Design review: a nanobody against the thioesterase YigI

The target is the medium/long-chain acyl-CoA thioesterase YigI, possibly one domain of it, and the binder is a nanobody, with residues counted sequentially along each chain.

Target sequence: METRIRQSFAKQSMMQTFGADLTRVTEGEVQITAPVLPGSRQQHGVAHAALTFALGDTAAGYAALTRMPNDHEVMTAEIKINLLAPGAGDYLRATGRVIKPGRRLIVVTAEVHAVTDEEEKLIAILQGTMVPVAL
Starting nanobody sequence, the first template: EVQLVESGGGLVQPGGSLRLSCAASDYTISGHWQGWYRQAPGKGREFVAAISGNDYLHYADSVKGRFTISRDNSKNTVYLQMNSLRAEDTAVYYCAAISSGENSRMYWGQGTQVTVSS

A model of the two together, with the target as the first chain:
Amino acid sequence: METRIRQSFAKQSMMQTFGADLTRVTEGEVQITAPVLPGSRQQHGVAHAALTFALGDTAAGYAALTRMPNDHEVMTAEIKINLLAPGAGDYLRATGRVIKPGRRLIVVTAEVHAVTDEEEKLIAILQGTMVPVAL
Amino acid sequence: EVQLVESGGGLVQPGGSLRLSCAASDYTISGHWQGWYRQAPGKGREFVAAISGNDYLHYADSVKGRFTISRDNSKNTVYLQMNSLRAEDTAVYYCAAISSGENSRMYWGQGTQVTVSS
Repeated sequence: METRIRQSFAKQSMMQTFGADLTRVTEGEVQITAPVLPGSRQQHGVAHAALTFALGDTAAGYAALTRMPNDHEVMTAEIKINLLAPGAGDYLRATGRVIKPGRRLIVVTAEVHAVTDEEEKLIAILQGTMVPVAL
Repeated sequence: EVQLVESGGGLVQPGGSLRLSCAASDYTISGHWQGWYRQAPGKGREFVAAISGNDYLHYADSVKGRFTISRDNSKNTVYLQMNSLRAEDTAVYYCAAISSGENSRMYWGQGTQVTVSS
């Protein structure tokens, strides 16, 4: 399970571009972090919403993948993001979670926090549906 | 407890070179993100360079082509090779690492002073 997720993560060039790391993999829960690098900032110097979305979507998708057979991949069918606050921090932490591990549809959530030192602020929530796709 | 200890700072002339080291203890650098930041007097802390858990490198535009980040997993140490130093590179340089675990957090070293002066 964890090895498969880490191998998949290593192949994502977008995560490489963001400087993201896969920091925790457990059944139904995955955490990804990324620093707020100059290349992922918006015009006022905080994290671009694209970084926030990419981390949340990827964490939620991998959380769903931990609940799927080894002969399946995960696709996002739909995912909604609510941006709650600016991504002001040294790095972002996205935590994806499975809410309902259905056979055909897996309902997921994610939360994204901006972290400075030991202070953290919830900057986004995501809710969505992941679909297992046979390999 | 995770500890990061920087060394290698000092006084150097413009155009000179320094190599900073960041030795980690109670933390394995392999497979995780580490970075270098700097803070000049009266300014905020700014990003300099980073190496991801998969060894992808990122640099601030102001240091591209002059600075190189690397790490030696056998010594559990991260390096910043700084070449063609300029007066504007004068700052305290901090090593940073993002831990893995139940909730990630960023750890910082105490910093090492780099002064570029003619």

Structures and binding effects alike are computed here, not measured, so every outcome below is a prediction.

Trial 1 combines three substitutions, His32→Ser in CDR1, His58→Trp in CDR2 and Glu102→Ser in CDR3. The triple variant is predicted to bind worse than the template, which stays unchanged. In the template, the His58 side chain hydrogen-bonds to the backbone of the target's Gln16 and Thr17 and rests against its Leu37. Trp58 touches more of the target, adding Gly19, but keeps only the bond to Thr17. The backbone bond from residue 102 to the target's Arg24 also disappears, while residue 32 has only a slight contact with Asp21 either way. A plausible reading is that extra aromatic surface does not repay the lost polar contacts, though the trial cannot say which substitution matters most.

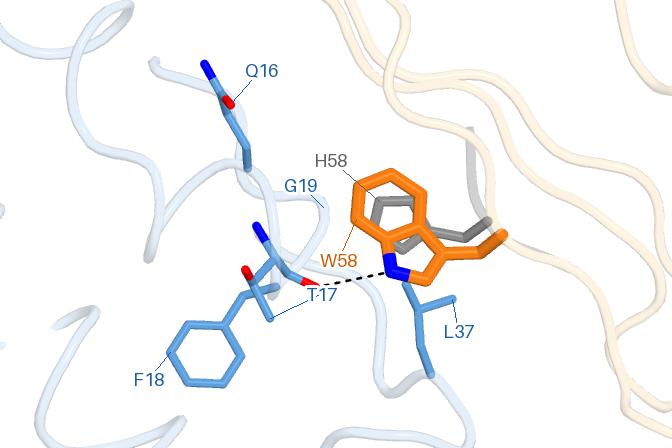
His58→Trp beside the target's Gln16, Thr17, Phe18, Gly19 and Leu37, with the old side chain in gray, the new one in orange and the target's residues in blue. Here and below, any dashes link polar atoms that lie close in one sampled model; some don't hold up in repeat predictions, and the text doesn't count them.

Trial 2 brings together Trp33→Tyr in CDR1 with Ser99→Tyr and Glu102→Asp in CDR3. The modelled interface is essentially unchanged, and the template stands. Tyr33 keeps both roles of Trp33, a backbone hydrogen bond to the target's Asp21 and packing against its Pro35, perhaps because one aromatic ring can stand in for another here. Tyr99 loses the slight contact Ser99 had with Thr23, and Asp102 keeps only a loose contact with Arg24 in place of a backbone bond.

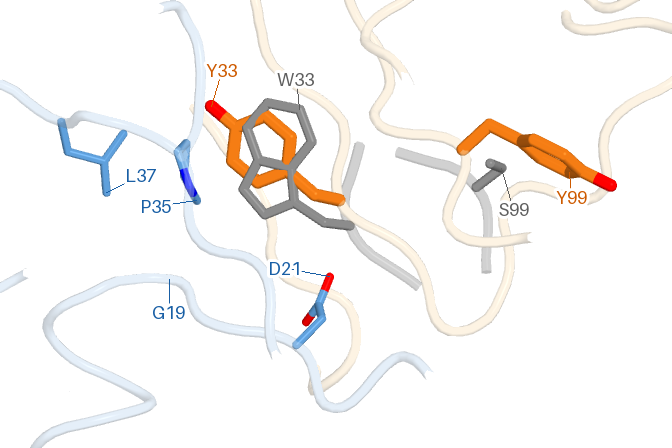
Trp33→Tyr and Ser99→Tyr, with the target's Gly19, Asp21, Pro35 and Leu37.

Trial 3 makes one substitution in CDR2, Asn54→Gln. It is computed to be neutral, so the template is kept. Both side chains lie against the target's Ala10, and the two share the same amide chemistry, which probably explains the small effect. Two backbone hydrogen bonds elsewhere, from Glu102 to Arg24 and from Met106 to Tyr91, are missing from the new model without a visible penalty.

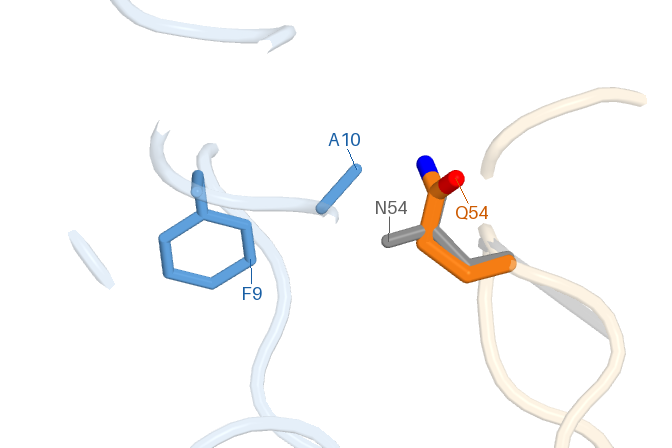
Asn54→Gln, with the target's Phe9 and Ala10.

Trial 4 tests Ser100→Ala in CDR3. The variant is predicted to bind about as well as the template, which remains in place. Ser100 packs against the target's Thr23; Ala100 only grazes it. The serine makes no hydrogen bond in this template, so removing its hydroxyl likely costs little. The same two backbone bonds as in trial 3 drop out, again with no clear effect.

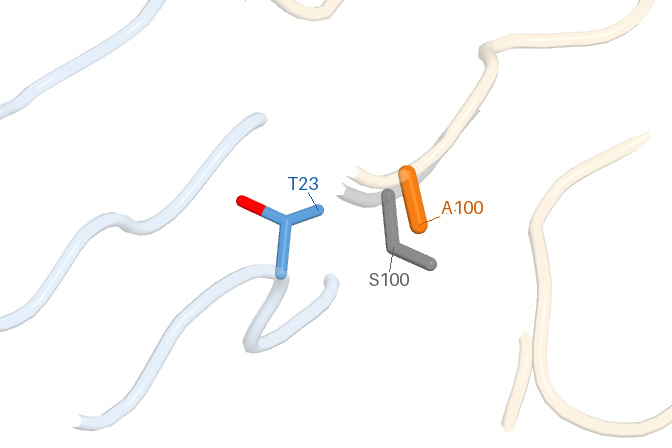
Ser100→Ala, with the target's Thr23.

Trial 5 replaces another CDR3 serine, Ser104→Leu. The modelled interface deteriorates badly, and the template is retained. The backbone of Ser104 hydrogen-bonds to the target's Gln31, Tyr91 and Arg93, making it a central anchor. With leucine, the model no longer places the nanobody reliably, so there are no new contacts to interpret. The likely problem is a bulky side chain at a position that held a small one.

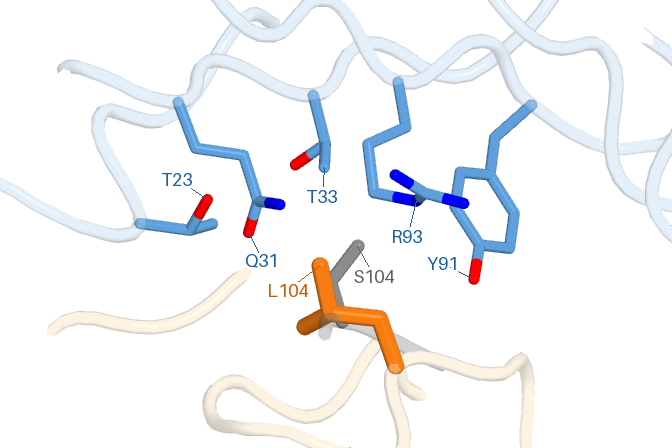
Ser104→Leu, with the target's Thr23, Gln31, Thr33, Tyr91 and Arg93.

Trial 6 turns to CDR2 with Ser52→Lys. The change is computed to be neither favorable nor unfavorable, and the template does not move. Ser52 has only a slight contact with the target's Asp21. Lys52 forms a salt bridge with Asp21 and hydrogen-bonds to the Gln16 side chain and the Ala20 backbone. Meanwhile Gly53 loses its backbone bond to Asp21, His58 its bond to the Gln16 backbone, and Met106 its backbone bond to Tyr91. The new contacts may simply be offset by these losses.

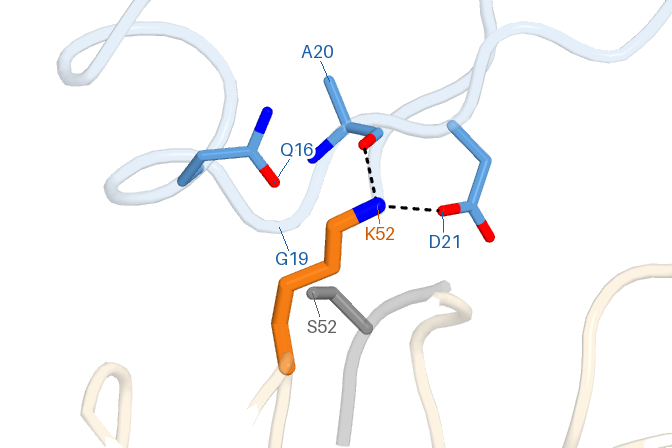
Ser52→Lys, with the target's Gln16, Gly19, Ala20 and Asp21.

Trial 7 changes a hydrophobic CDR3 residue, Ile98→Asn. This gives a poorer predicted binder, and the template is kept. Ile98 packs against the target's Thr33 and Tyr91, whereas Asn98 hydrogen-bonds to Thr33 and gives up that packing. Backbone bonds from Gly53 to Asp21 and from Ser104 to Tyr91 are lost too, as is the His58 side chain's bond to the Thr17 backbone. Exchanging a greasy side chain for a polar one probably suits this patch poorly.

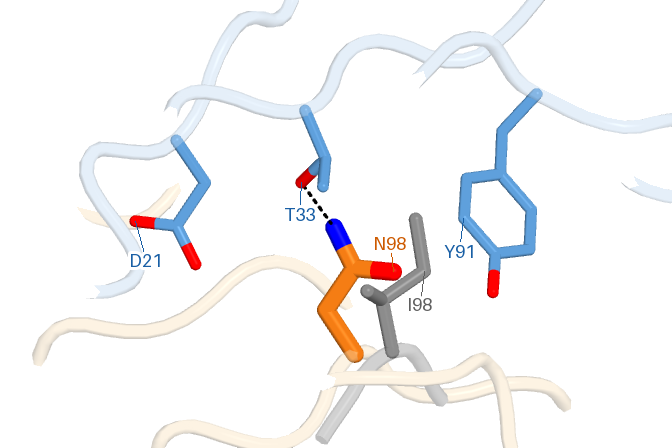
Ile98→Asn, with the target's Asp21, Thr33 and Tyr91.

Trial 8 joins His32→Met in CDR1, Tyr56→Trp in CDR2 and Arg105→Val in CDR3. The combination is predicted to bind far worse than the template, which carries on. Tyr56 packs on the target's Gln16, while Arg105 forms a salt bridge with Glu118 and a backbone bond to Tyr91. No reliable placement emerges for the variant, so its contacts cannot be compared. Valine has no charge to pair with Glu118, which may contribute, but the three effects are not separated.

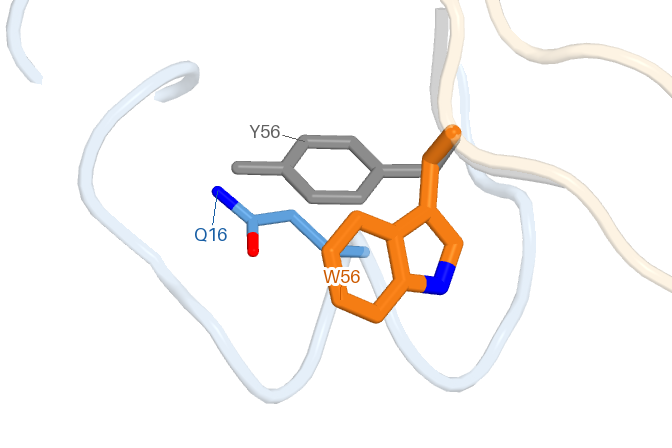
Tyr56→Trp laid onto the earlier design's pose, with the target's Gln16.

Trial 9 groups Tyr56→Lys in CDR2 with Ser104→Asp and Arg105→Pro in CDR3. Together they are computed to be strongly unfavorable, and the template is unchanged. Once more the model offers no dependable pose. Two neighboring anchors change at once: the serine whose backbone reaches Gln31, Tyr91 and Arg93, and the arginine paired with Glu118. Losing the arginine's positive charge is one plausible cause among several.

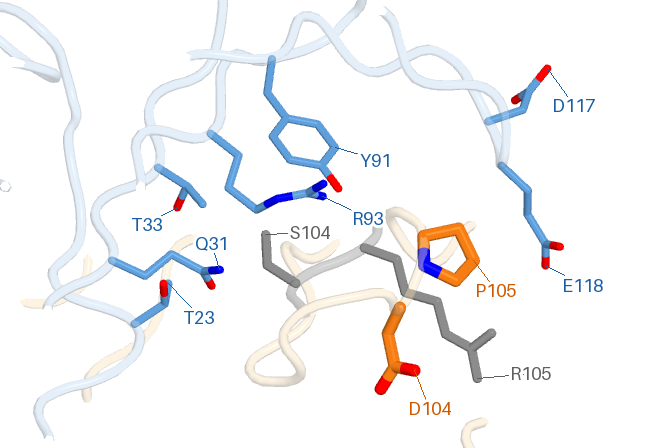
Ser104→Asp and Arg105→Pro laid onto the earlier design's pose, with the target's Thr23, Gln31, Thr33, Tyr91, Arg93, Asp117 and Glu118.

Trial 10 pairs Asn54→Met in CDR2 with Ile98→His and Ser104→Tyr in CDR3. The modelled interface is far weaker, so the template holds. The interface is not confidently modelled, and the fate of the Ile98 packing on Thr33 and Tyr91 cannot be read. A large tyrosine in place of the small Ser104 is a reasonable suspect, as with leucine in trial 5, but the other two substitutions may also matter.

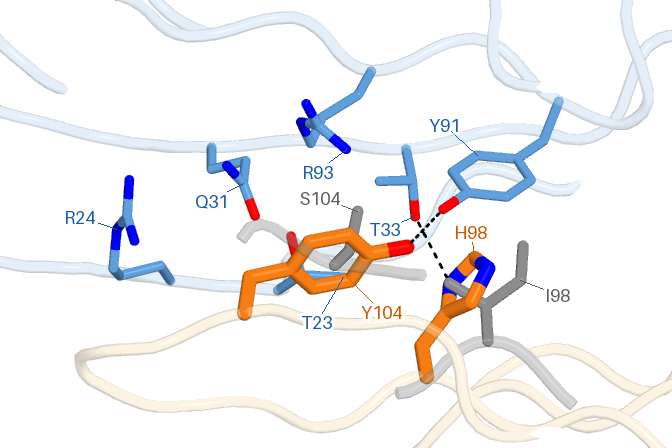
Ser104→Tyr and Ile98→His, with the target's Thr23, Arg24, Gln31, Thr33, Tyr91 and Arg93.

Trial 11 returns to CDR2 with Ser52→Asn. The variant is predicted to bind far better than the template and becomes the new template, carrying Asn52 forward. Where Ser52 had only a light contact with Asp21, the Asn52 side chain hydrogen-bonds to the target's Gln16 and to the Ala20 backbone, and rests on Gly19. Asn54 also gains contact with Gln16, while Glu102 loses its backbone bond to Arg24. A neutral polar side chain seems to suit this polar spot. Lys52 made similar bonds without a gain, however, so the contacts alone do not explain the size of the effect.

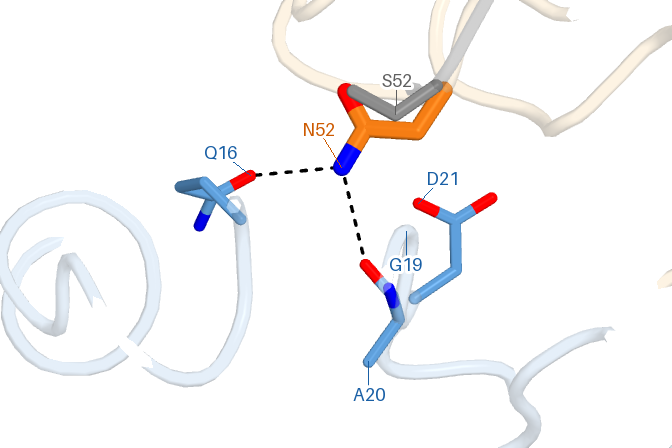
Ser52→Asn, with the target's Gln16, Gly19, Ala20 and Asp21.

Trial 12 applies His32→Tyr in CDR1 with Gly53→Val and Tyr56→Glu in CDR2. The result is a much poorer predicted binder, and the template with Asn52 stays. Gly53 offers its backbone to the target's Asp21, and Tyr56 packs on Gln16. The variant has no trustworthy pose, so neither contact can be followed. Adding bulk at the glycine may be harmful, but nothing here isolates it.

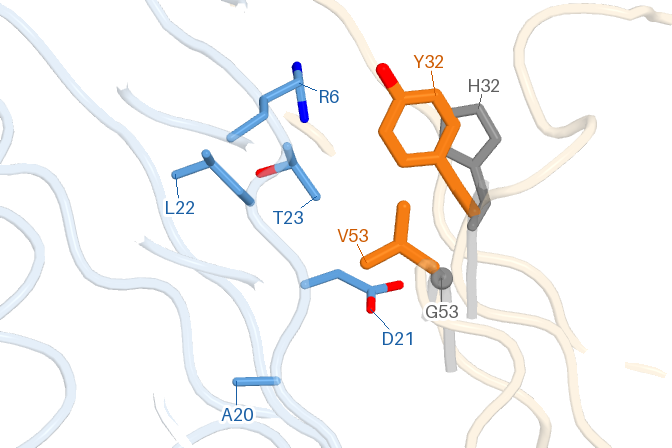
Gly53→Val and His32→Tyr, with the target's Arg6, Ala20, Asp21, Leu22 and Thr23.

Trial 13 makes the CDR3 substitution Ser99→Gln. Predicted binding is level with the template, which is not replaced. The slight touch between Ser99 and the target's Thr23 gives way to no steady contact for Gln99, suggesting that this side chain matters little. Elsewhere, Arg45 of the nanobody gains a salt bridge with the target's Asp117, and Glu102 regains its backbone bond to Arg24, yet the prediction does not improve.

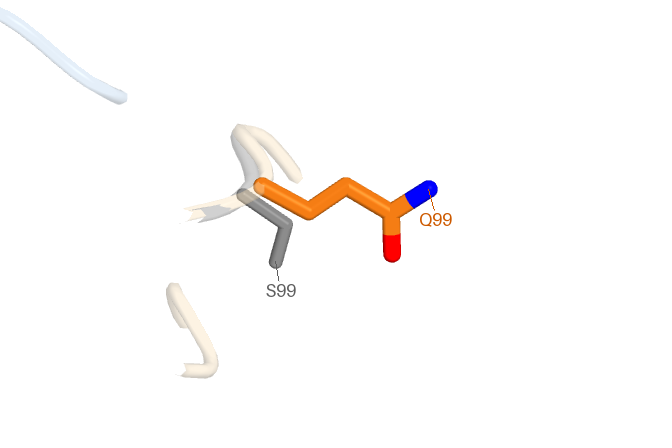
Ser99→Gln, with no target residue close enough to be drawn.

Trial 14 combines Asn52→Ser and Tyr56→Thr in CDR2 with Ser100→Ala in CDR3. The set is computed to be unfavorable, so Asn52 remains in the template. Ser52 keeps a hydrogen bond to Gln16 but loses the one to the Ala20 backbone and the contact with Gly19. Thr56 only brushes Gln16, whereas Ala100 still packs on Thr23. Gly53 also loses its backbone bond to Asp21. The shorter serine probably reaches less of the target, though the share due to each substitution is unknown.

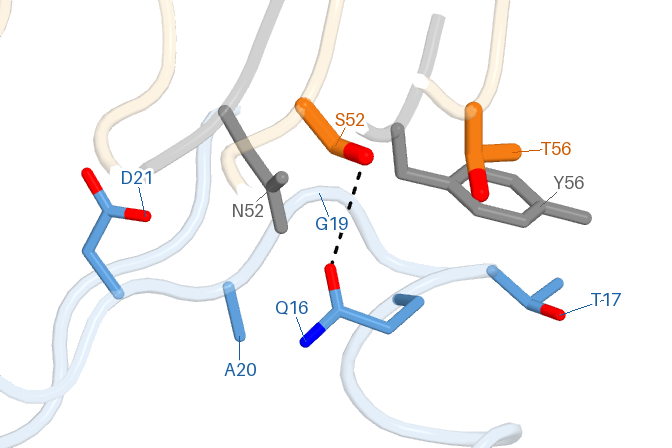
Asn52→Ser and Tyr56→Thr, with the target's Gln16, Thr17, Gly19, Ala20 and Asp21.

Trial 15 revisits the CDR3 anchor with Ser104→Ala. The modelled interface improves, and Ala104 joins Asn52 in the template. Alanine keeps the packing on the target's Thr23 and all the backbone bonds to Gln31, Tyr91 and Arg93. This fits a position where the backbone does the bonding and the side chain mainly needs to be small. New backbone bonds from Gly101 and Glu102 to Arg24 accompany the change, but why it helps is not fully clear.

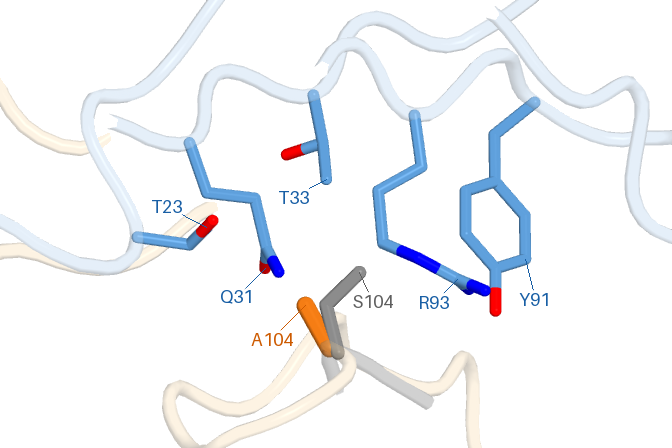
Ser104→Ala, with the target's Thr23, Gln31, Thr33, Tyr91 and Arg93.

Trial 16 introduces Tyr56→Val in CDR2 with Ser99→Val and Glu102→Asp in CDR3. This is a better predicted binder, and all three substitutions enter the template. Val56 still packs on the target's Gln16, and Asp102 keeps its backbone bonds to Arg24 and Gln31; Val99 has no steady contact. Asn103 gains a side-chain hydrogen bond to Gln31 and Ser100 packs on Thr23, while Trp33 loses its backbone bond to Asp21 and Asn54 its contact with Ala10. With gains and losses mixed, the contacts do not show which substitution helps.

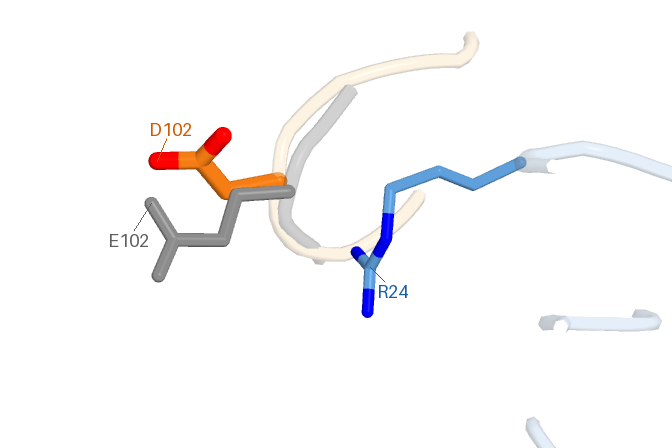
Glu102→Asp, with the target's Arg24.

Trial 17 puts together Trp33→Asn in CDR1, Gly53→Asn in CDR2 and Asn103→Trp in CDR3. The trio is predicted to bind far worse, leaving the template as it was. Asn33 hydrogen-bonds to the target's Asp21 but abandons the packing on Pro35. Asn53 keeps the backbone bond to Asp21 and adds a side-chain one. Trp103 still lies against Arg93, but the Asn103 hydrogen bonds to Gln31 and Arg93 are gone, as is Ser100's bond to the Thr23 backbone. Loss of polar pairing at 103 and of aromatic packing at 33 are both plausible causes.

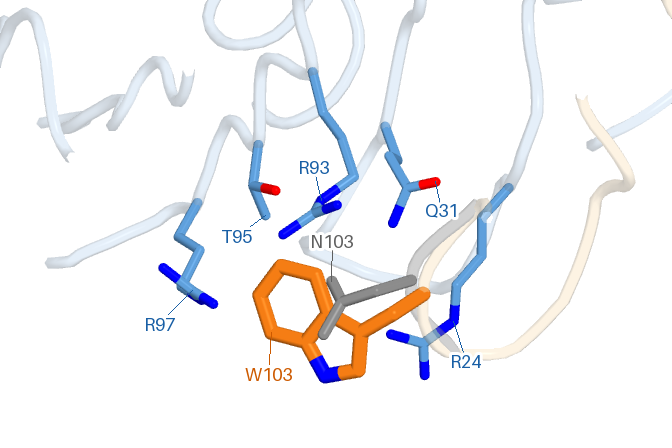
Asn103→Trp, with the target's Arg24, Gln31, Arg93, Thr95 and Arg97.

Trial 18 sets Asn52→Lys and Val56→Gly in CDR2 beside Gly101→Gln in CDR3. The modelled interface deteriorates sharply, and the template is kept. Lys52 forms a salt bridge with the target's Asp21 but loses the bond to the Ala20 backbone. Gly56, having no side chain to pack, leaves Gln16, and Gln101 finds no steady contact. Backbone bonds from Gly53 to Asp21 and from Asp102 to Gln31 vanish as well. The lost packing at 56 may contribute, but the effects cannot be separated.

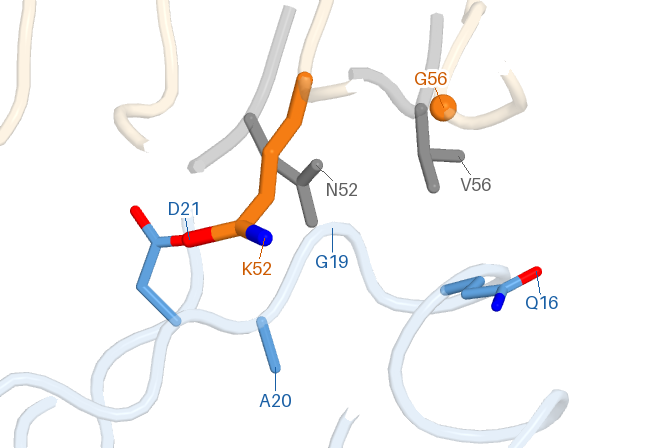
Asn52→Lys and Val56→Gly, with the target's Gln16, Gly19, Ala20 and Asp21.

The best design overall is the one from trial 16, which carries Ser52→Asn, Tyr56→Val, Ser99→Val, Glu102→Asp and Ser104→Ala and is predicted to bind far better than the starting nanobody.

Final nanobody sequence: EVQLVESGGGLVQPGGSLRLSCAASDYTISGHWQGWYRQAPGKGREFVAAINGNDVLHYADSVKGRFTISRDNSKNTVYLQMNSLRAEDTAVYYCAAIVSGDNARMYWGQGTQVTVSS

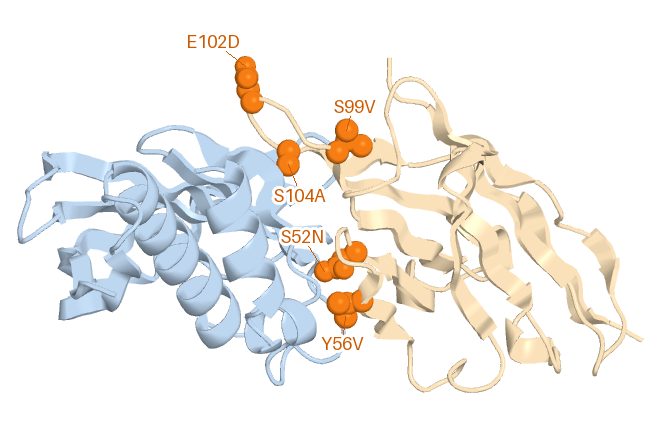
The whole final complex, with the target in pale blue, the nanobody in pale orange and the side chains that differ from the start as orange spheres.

For this target, the predictions favor a binder that combines close backbone pairing with a few well-matched side chains. Position 104 is the clearest case: its backbone meets Gln31, Tyr91 and Arg93, alanine does better than serine, and leucine is strongly disfavored; tyrosine and aspartate appear only in poor combinations. Position 52 favors asparagine, which reaches Gln16 and the Ala20 backbone. Lysine there is no better than serine, despite its salt bridge to Asp21. Position 98 wants a hydrophobic side chain against Thr33 and Tyr91, since asparagine weakens the prediction.

Other advice is more tentative, because it rests on combined substitutions. An aromatic residue at 33, histidine at 58, glycine at 53, asparagine at 103 and arginine at 105 all look worth keeping. At 56, valine or tyrosine can pack on Gln16, while threonine and glycine lose most or all of that contact. Positions 54, 99 and 100 tolerate the single changes tried, to glutamine, glutamine and alanine respectively, so they offer some freedom. What to avoid is bulk at 104, polarity at 98, and the assumption that an added contact or salt bridge must mean stronger predicted binding.